Side-chain swaps in a minibinder against gluconokinase

The target is gluconokinase from Gammaproteobacteria: MTDVPKLLVVMGVSGSGKTTLARQLADQLDFAFMEADEFHSDEARQKMARAEPLDDEMREPWLNSMCQHLTRHQQSTVLAYSGLRRRHRQRFRELGYDTGFIWLHGQFDDIRRRLDNRQGHYMPASLLTSQFRDLEMPKGETDILMLDIHCNPKQLLTRATAAVSLLYRSA

The starting minibinder is: MKLKVFVKKINGHYVGLLSIPNLTVADSREEAIEAFRRNGYDIEVMETPLELVDRAIEYMRNKEYFEIEVE

Backbone model:
């Protein structure tokens, strides 16, 4: 009766470091790693590569694909996912997993500088602005633990490891 | 209107709790407070009632909603 799989969602805007942290946590926990960006259609990926924002209608098939994968596999997973909308976050609570969230958040200018340093093509600040505009700040979602990214990567991982122990009882 | 922040040291880390509950984890009391302030919350730091943060963690693990009544 104690084998409900755990779903740990590491969420945040582009450039927050969610993918890196999610991989590190998946390795530490011996959980599957799942990258939400790999579940976009080729059409959606091309639109994002042209710096065009996705609307909610394009986000629904994306969410459905991830949710179907999780429902099919039923194994403890760390998911790197942007998680901007409250109703989209809700979808992952309804899959029969023991779901918790780590929300990586930081100031716009700090994140923009990180993105500028990573891009060969201009990854436009306009997409980041769009993501900050779309972000519904968690309120009363008690399964979300925020981590401020104004720290070095080792501090972030150490704090994230502690956050996991708060979200879930020790095994 | 300011949200209230409560802080407790748990297992070598400082856990910060907002009164409309969200949690954070930091390496010092000041960093836990600043994590909320730096990230756009308008906050007031409070004396932490005994067991308040521990109870909030239990509600979180049980996926239960709660609100913290503050004066």
């Amino acid at each position: 009766m104690t084998d409900v799989p755990k779903l740990l969602v590491v969420m945040g805007v582009s450039g927050s470091g969610k993918t890196t942290l999610a991989r590190q946590l998946a390795d530490q926990l011996d959980f599957a790693f799942m990258e939400a960006d790999e579940f976009h259609s080729d059409e959606a990926r091309q639109k994002m590569a042209r710096a065009e924002p996705l609307d909610d209608e394009m986000r629904e098939p994306w969410l459905n694909s991830m949710c179907q994968h999780l429902t099919r596999h039923q194994q403890s997973t760390v998911l790197a996912y942007s998680g901007l909308r409250r109703r989209h976050r809700q979808r992952f609570r309804e899959l029969g997993y023991d779901t918790g969230f780590i929300w990586l958040h930081g100031q716009f200018d700090d994140i923009r500088r990180r993105l500028d340093n990573r891009q060969g093509h201009y990854m436009p600040a306009s997409l980041l602005t769009s993501q900050f505009r779309d972000l519904e700040m968690p309120k009363g979602e008690t399964d979300i633990l925020m981590l401020d990214i104004h720290c070095n990567p080792k501090q972030l991982l150490t704090r994230a490891t502690a956050a996991v122990s708060l979200l879930y009882r020790s095994a | 209107m300011k949200l209230k922040v409560f802080v407790k040291k748990i297992n070598g880390h400082y856990v910060g709790l907002l009164s409309i509950p969200n949690l954070t984890v930091a390496d010092s009391r000041e960093e836990a407070i600043e994590a909320f302030r730096r990230n756009g919350y308008d906050i007031e730091v409070m004396e932490t009632p005994l067991e308040l943060v521990d109870r909030a963690i239990e509600y979180m693990r049980n996926k239960e909603y709660f609100e913290i009544e503050v004066e």

All structures and binding outcomes here are computational estimates, and none has been measured.

1. Applied to the starting binder, Thr24Ile is predicted to be detrimental to binding. Thr24, in the binder's third strand, rests against target Met146 and hydrogen bonds to its backbone. Isoleucine keeps the branched shape but lacks the hydroxyl, which may be what matters, although the variant cannot be placed reliably enough to tell. The starting design remains the reference, the best so far and the basis for the next swap.

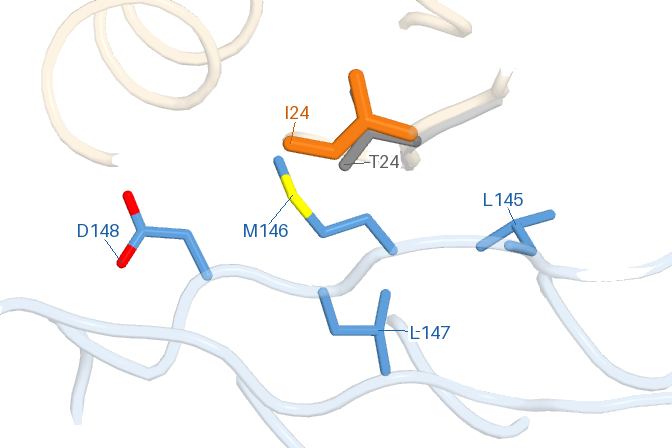
Thr24Ile beside target Leu145, Met146 and Asp148, with the old side chain gray, the new one orange and target residues blue. Each close-up shows one of several predicted models, with close polar atoms joined by dashes; the text counts only contacts that most of the models share.

2. The swap Asn39Ala is made, and the predicted outcome for binding is an improvement. In the binder's first helix, Asn39 touches target His105 and Met146 and hydrogen bonds to Asp148 and the Gly106 backbone. Alanine keeps only the packing, and binder Met60 loses touch with target Leu166. Perhaps the hydrogen bonds barely repay the cost of stripping water from the amide. Ala39 is carried into the reference.

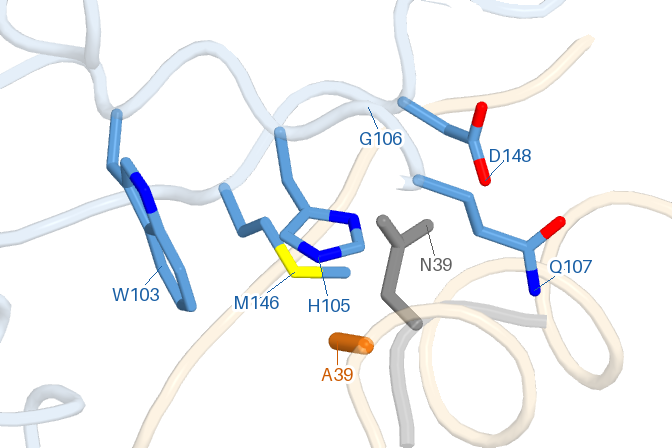
Asn39Ala with target His105, Gly106, Met146 and Asp148.

3. Modelling Ile57Gln suggests much poorer binding. Ile57, in the binder's second helix, lies against target Leu166. Glutamine still touches that leucine and adds a hydrogen bond to target Arg169, but binder Glu58 loses its salt bridge to Arg169, and binder Arg61 its bonds to the target backbone. New contacts at binder Ile20 and Asn22 do not compensate. A polar amide probably unsettles this hydrophobic spot and its neighbours.

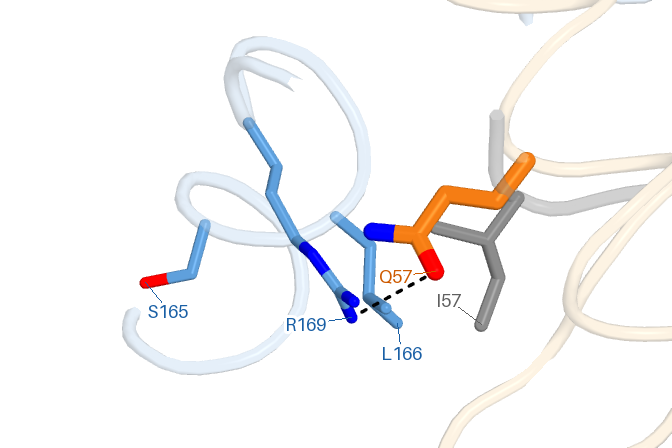
Ile57Gln with target Ser165, Leu166 and Arg169.

4. According to the prediction, Lys63Tyr makes the binder far worse at holding the target. From a binder loop, Lys63 forms a salt bridge with target Asp98 and a hydrogen bond to the backbone of target Leu167. The tyrosine variant has no dependable modelled arrangement, so blaming the lost charge or the bulky ring is only an inference.

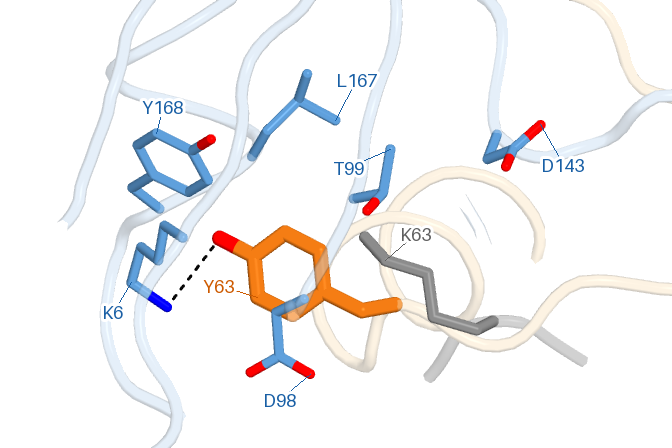
Lys63Tyr with target Asp98, Thr99, Asp143 and Leu167.

5. It would seem that Lys63Asn leaves predicted affinity lower. Asparagine hydrogen bonds to target Asp98, but the salt bridge and the bond to target Leu167 are gone. Binder Glu58 and Asn62 also let go of target Arg169, while binder Ile20 and Asn22 gain contacts. A short, neutral amide appears to be only a partial substitute for a long, charged side chain.

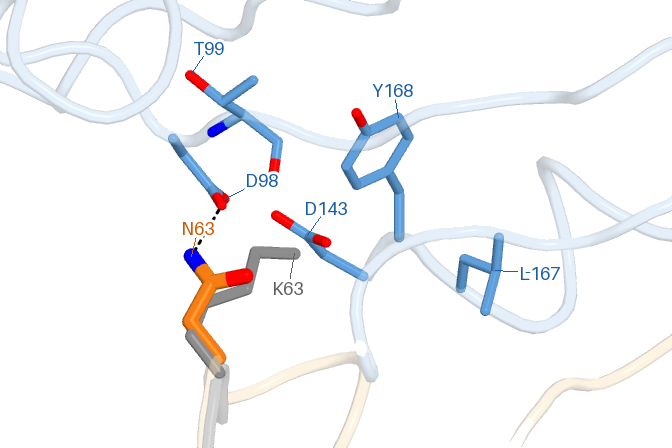
Lys63Asn with target Asp98, Thr99 and Leu167.

6. Applied to the reference, Val25Glu is predicted to be highly detrimental to binding. Val25, in the binder's third strand, nestles among target Leu145, Arg159 and Ala163. Glutamate instead touches target Ala162 and hydrogen bonds to the Ala163 backbone. Although contacts appear elsewhere, placing a carboxylate where a compact hydrophobic group fitted probably costs more than they return.

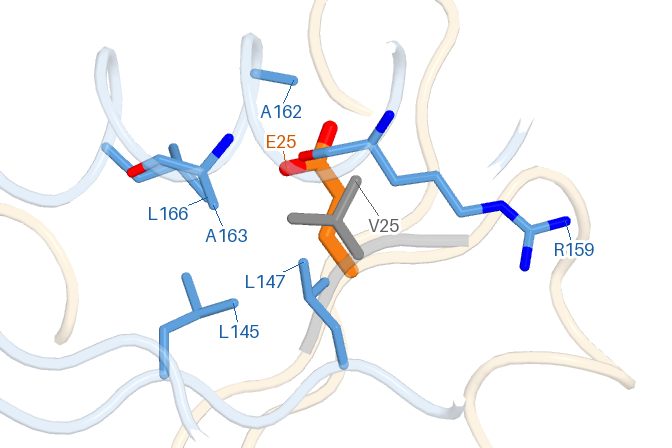
Val25Glu with target Leu145, Arg159, Ala162 and Ala163.

7. The swap Tyr41Val is made, and the computed outcome for binding is a decline. Tyr41 extends from a binder loop to target Met137, whereas valine finds no lasting partner. Aromatic rings pair well with methionine, and valine is probably too short to span the gap. Binder Met60 regains target Leu166, but the reference keeps its tyrosine.

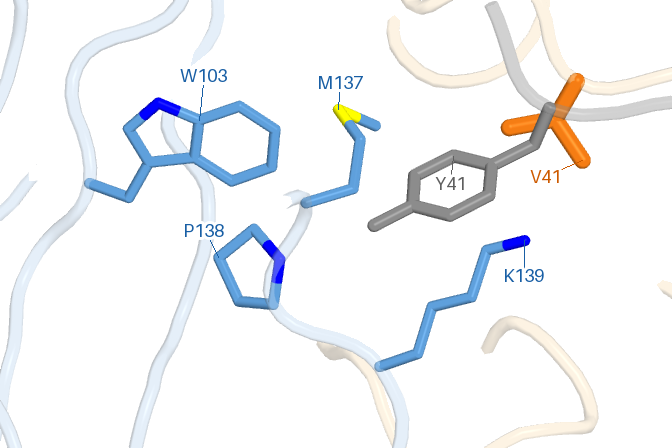
Tyr41Val with target Trp103, Met137 and Pro138.

8. Modelling Lys63Met suggests far poorer binding. Methionine is long and flexible like lysine, but has no ammonium group to pair with target Asp98 or donate a hydrogen bond to target Leu167. No trustworthy placement emerges, so its contacts are unknown. The result hints that length without charge is insufficient here.

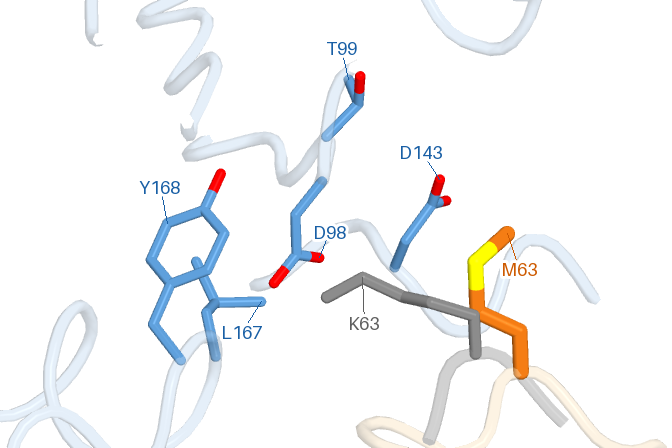
Lys63Met with target Asp98, Thr99 and Leu167.

9. According to the prediction, Lys63Arg makes the binder far better at holding the target. Arginine preserves the salt bridge to target Asp98 and the bond to the Leu167 backbone while also bonding to the backbone of target Thr99. Its broad, positive guanidinium group can plausibly serve these partners together more easily than lysine's tip can. Binder Ile20 also meets target Lys139, and binder Met60 meets target Leu166. Arg63 joins Ala39 in the reference.

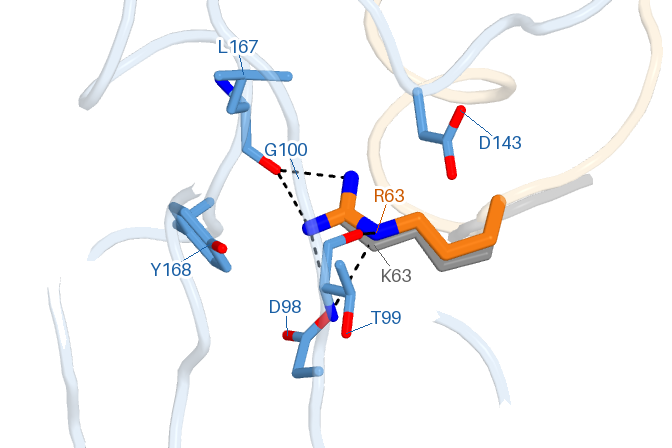
Lys63Arg with target Asp98, Thr99 and Leu167.

10. It would seem that Tyr65Pro leaves predicted affinity about where it was. Tyr65, in a binder loop, leans on target Gly140, while proline only grazes target Thr142. The ring's contact therefore appears to contribute little. With no clear gain, the swap is not carried forward.

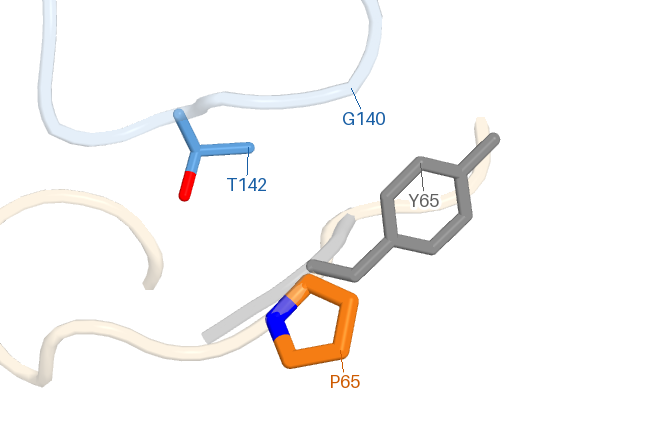
Tyr65Pro with target Gly140 and Thr142.

11. Applied to the reference, Arg61Gln is predicted to be detrimental to binding. From the binder's second helix, Arg61 hydrogen bonds to the backbone of target Ser165 and Leu166, at the end of a helix, and lies against Leu166 and Arg169. Glutamine keeps the Leu166 bond and the Arg169 contact but loses the rest, and binder Glu58 loses its salt bridge to Arg169. The shorter side chain probably caps the target helix less completely.

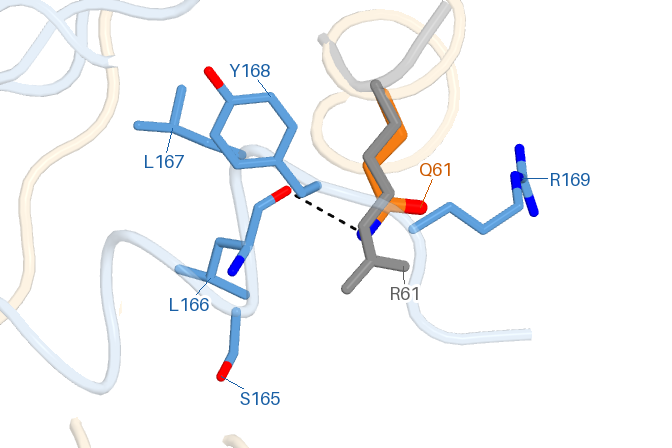
Arg61Gln with target Ser165, Leu166 and Arg169.

12. The swap Arg61Asn is made, and predicted binding declines. Asparagine bonds to the backbone of target Leu166 and Leu167 and touches Arg169, but gives up the Ser165 bond and the packing against Leu166. Binder Glu58 and Asn62 both disengage from target Arg169. Backbone hydrogen bonds alone seem unable to replace the wider network that arginine supports.

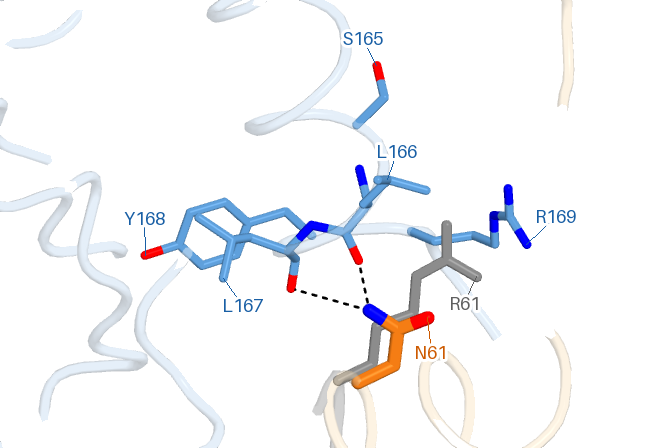
Arg61Asn with target Ser165, Leu166, Leu167 and Arg169.

13. Modelling Arg61Trp suggests much poorer binding. Like glutamine, tryptophan retains only the bond to the target Leu166 backbone and the contact with Arg169, and binder Glu58 and Asn62 again lose that arginine. These contacts do not explain why the drop is larger than with the amides, though the rigid ring may be hard to accommodate. Arg61 stays.

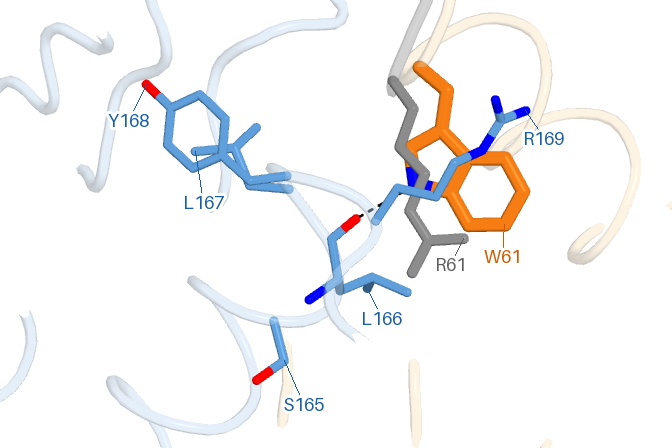
Arg61Trp with target Ser165, Leu166 and Arg169.

14. According to the prediction, Asn22Leu makes the binder better at holding the target. Asn22, in the binder's third strand, merely brushes a largely hydrophobic patch. Leucine settles onto target Trp103, Ile144 and Met146 within it, probably burying nonpolar surface that the amide covers poorly. Binder Met60 loses target Leu166, a contact that comes and goes without tracking the outcomes. Leu22 enters the reference.

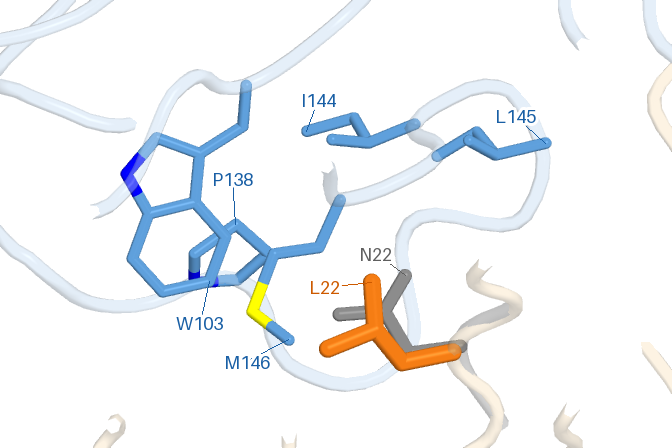
Asn22Leu with target Trp103, Ile144 and Met146.

15. It would seem that Arg63Pro leaves predicted affinity far lower. The links to target Asp98, Thr99 and Leu167 vanish, and proline scarcely reaches target Thr142. Binder Glu58 loses its salt bridge and binder Arg61 its backbone bonds, while binder Ile57 and Tyr59 pick up contacts. Besides removing the charge, proline may reshape the loop and shift the adjoining helix.

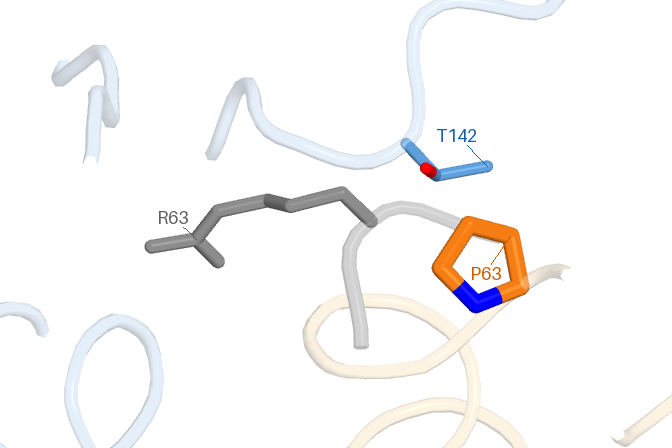
Arg63Pro near target Thr142, with the old binder laid onto the new pose.

16. Applied to the reference, Ala39Asn is predicted to be roughly neutral for binding. The restored asparagine touches target His105 and bonds to Asp148 but lacks alanine's contact with Met146, and binder Pro21 leaves target Thr142. Alanine's earlier advantage is not evident alongside Leu22 and Arg63, so the preference may depend on context. Ala39 is retained.

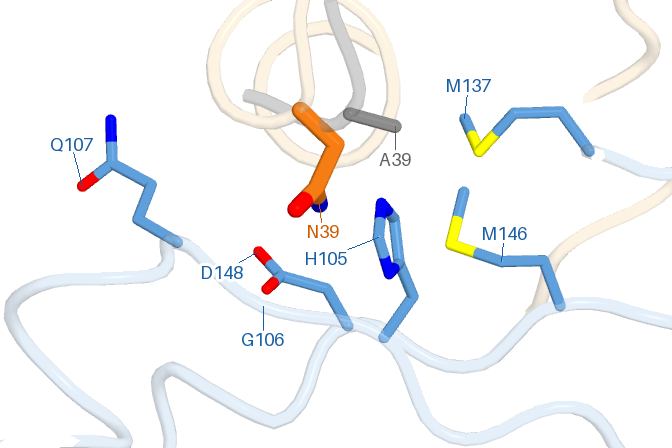
Ala39Asn with target His105, Met146 and Asp148.

17. The swap Asp27Gln is made, with essentially no change in predicted binding. Asp27, in a binder loop, forms a salt bridge with target Arg159. Glutamine hydrogen bonds to that arginine and to the backbone of target Gln155, touching both, while binder Val25 loses target Arg159 and Ala163. Gains and losses plausibly cancel, and the reference keeps aspartate.

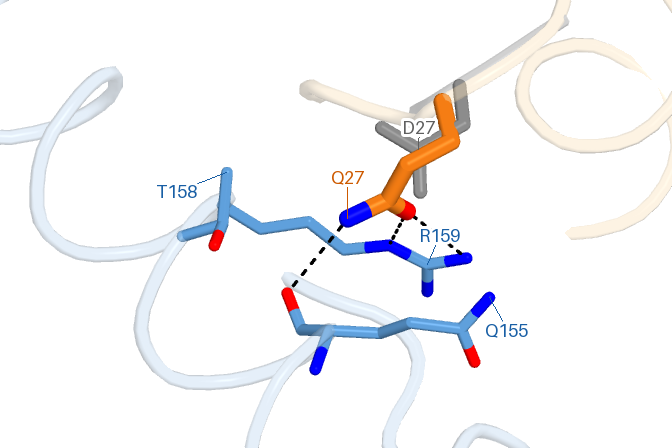
Asp27Gln with target Gln155, Thr158 and Arg159.

18. Modelling Asn62Met suggests practically unchanged binding. Asn62, in the binder's second helix, hydrogen bonds to target Arg169, which methionine only skims. That bond seems dispensable, perhaps because binder Glu58 and Arg61 still engage the same residue. The reference is unchanged.

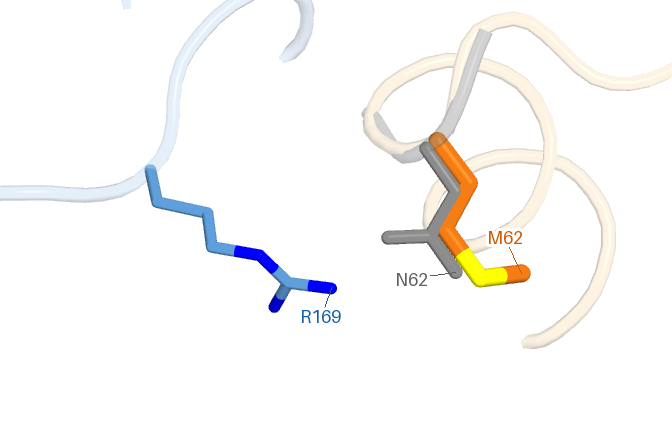
Asn62Met with target Arg169.

The best design overall carries Asn22Leu, Asn39Ala and Lys63Arg, and is predicted to bind far better than the start: MKLKVFVKKINGHYVGLLSIPLLTVADSREEAIEAFRRAGYDIEVMETPLELVDRAIEYMRNREYFEIEVE

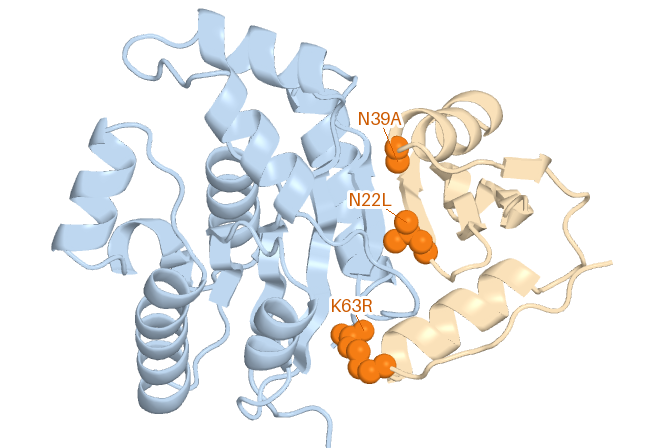
The whole final complex, with the target pale blue, the binder pale orange and side chains that differ from the start as orange spheres.

The predictions favor a binder that lays its third strand along target Met146, through the backbone of binder Leu23 and a hydrogen bond from binder Thr24. Around this pairing they favor hydrophobic side chains: binder Leu22 on target Trp103, Ile144 and Met146, binder Val25 by target Leu145 and Ala163, and binder Ile57 on target Leu166. Binder Tyr41 supplies a ring that reaches target Met137.

They also favor arginine at binder positions 63 and 61, the first to pair with target Asp98 and nearby backbone, the second to bond to the helix end at target Ser165 and Leu166. Alanine suffices at binder position 39, and positions 27, 62 and 65 tolerate the swaps tried. On the binder, the predictions argue against polar or charged replacements at 25 and 57, isoleucine at 24, a short side chain at 41, and above all an uncharged residue at 61 or 63.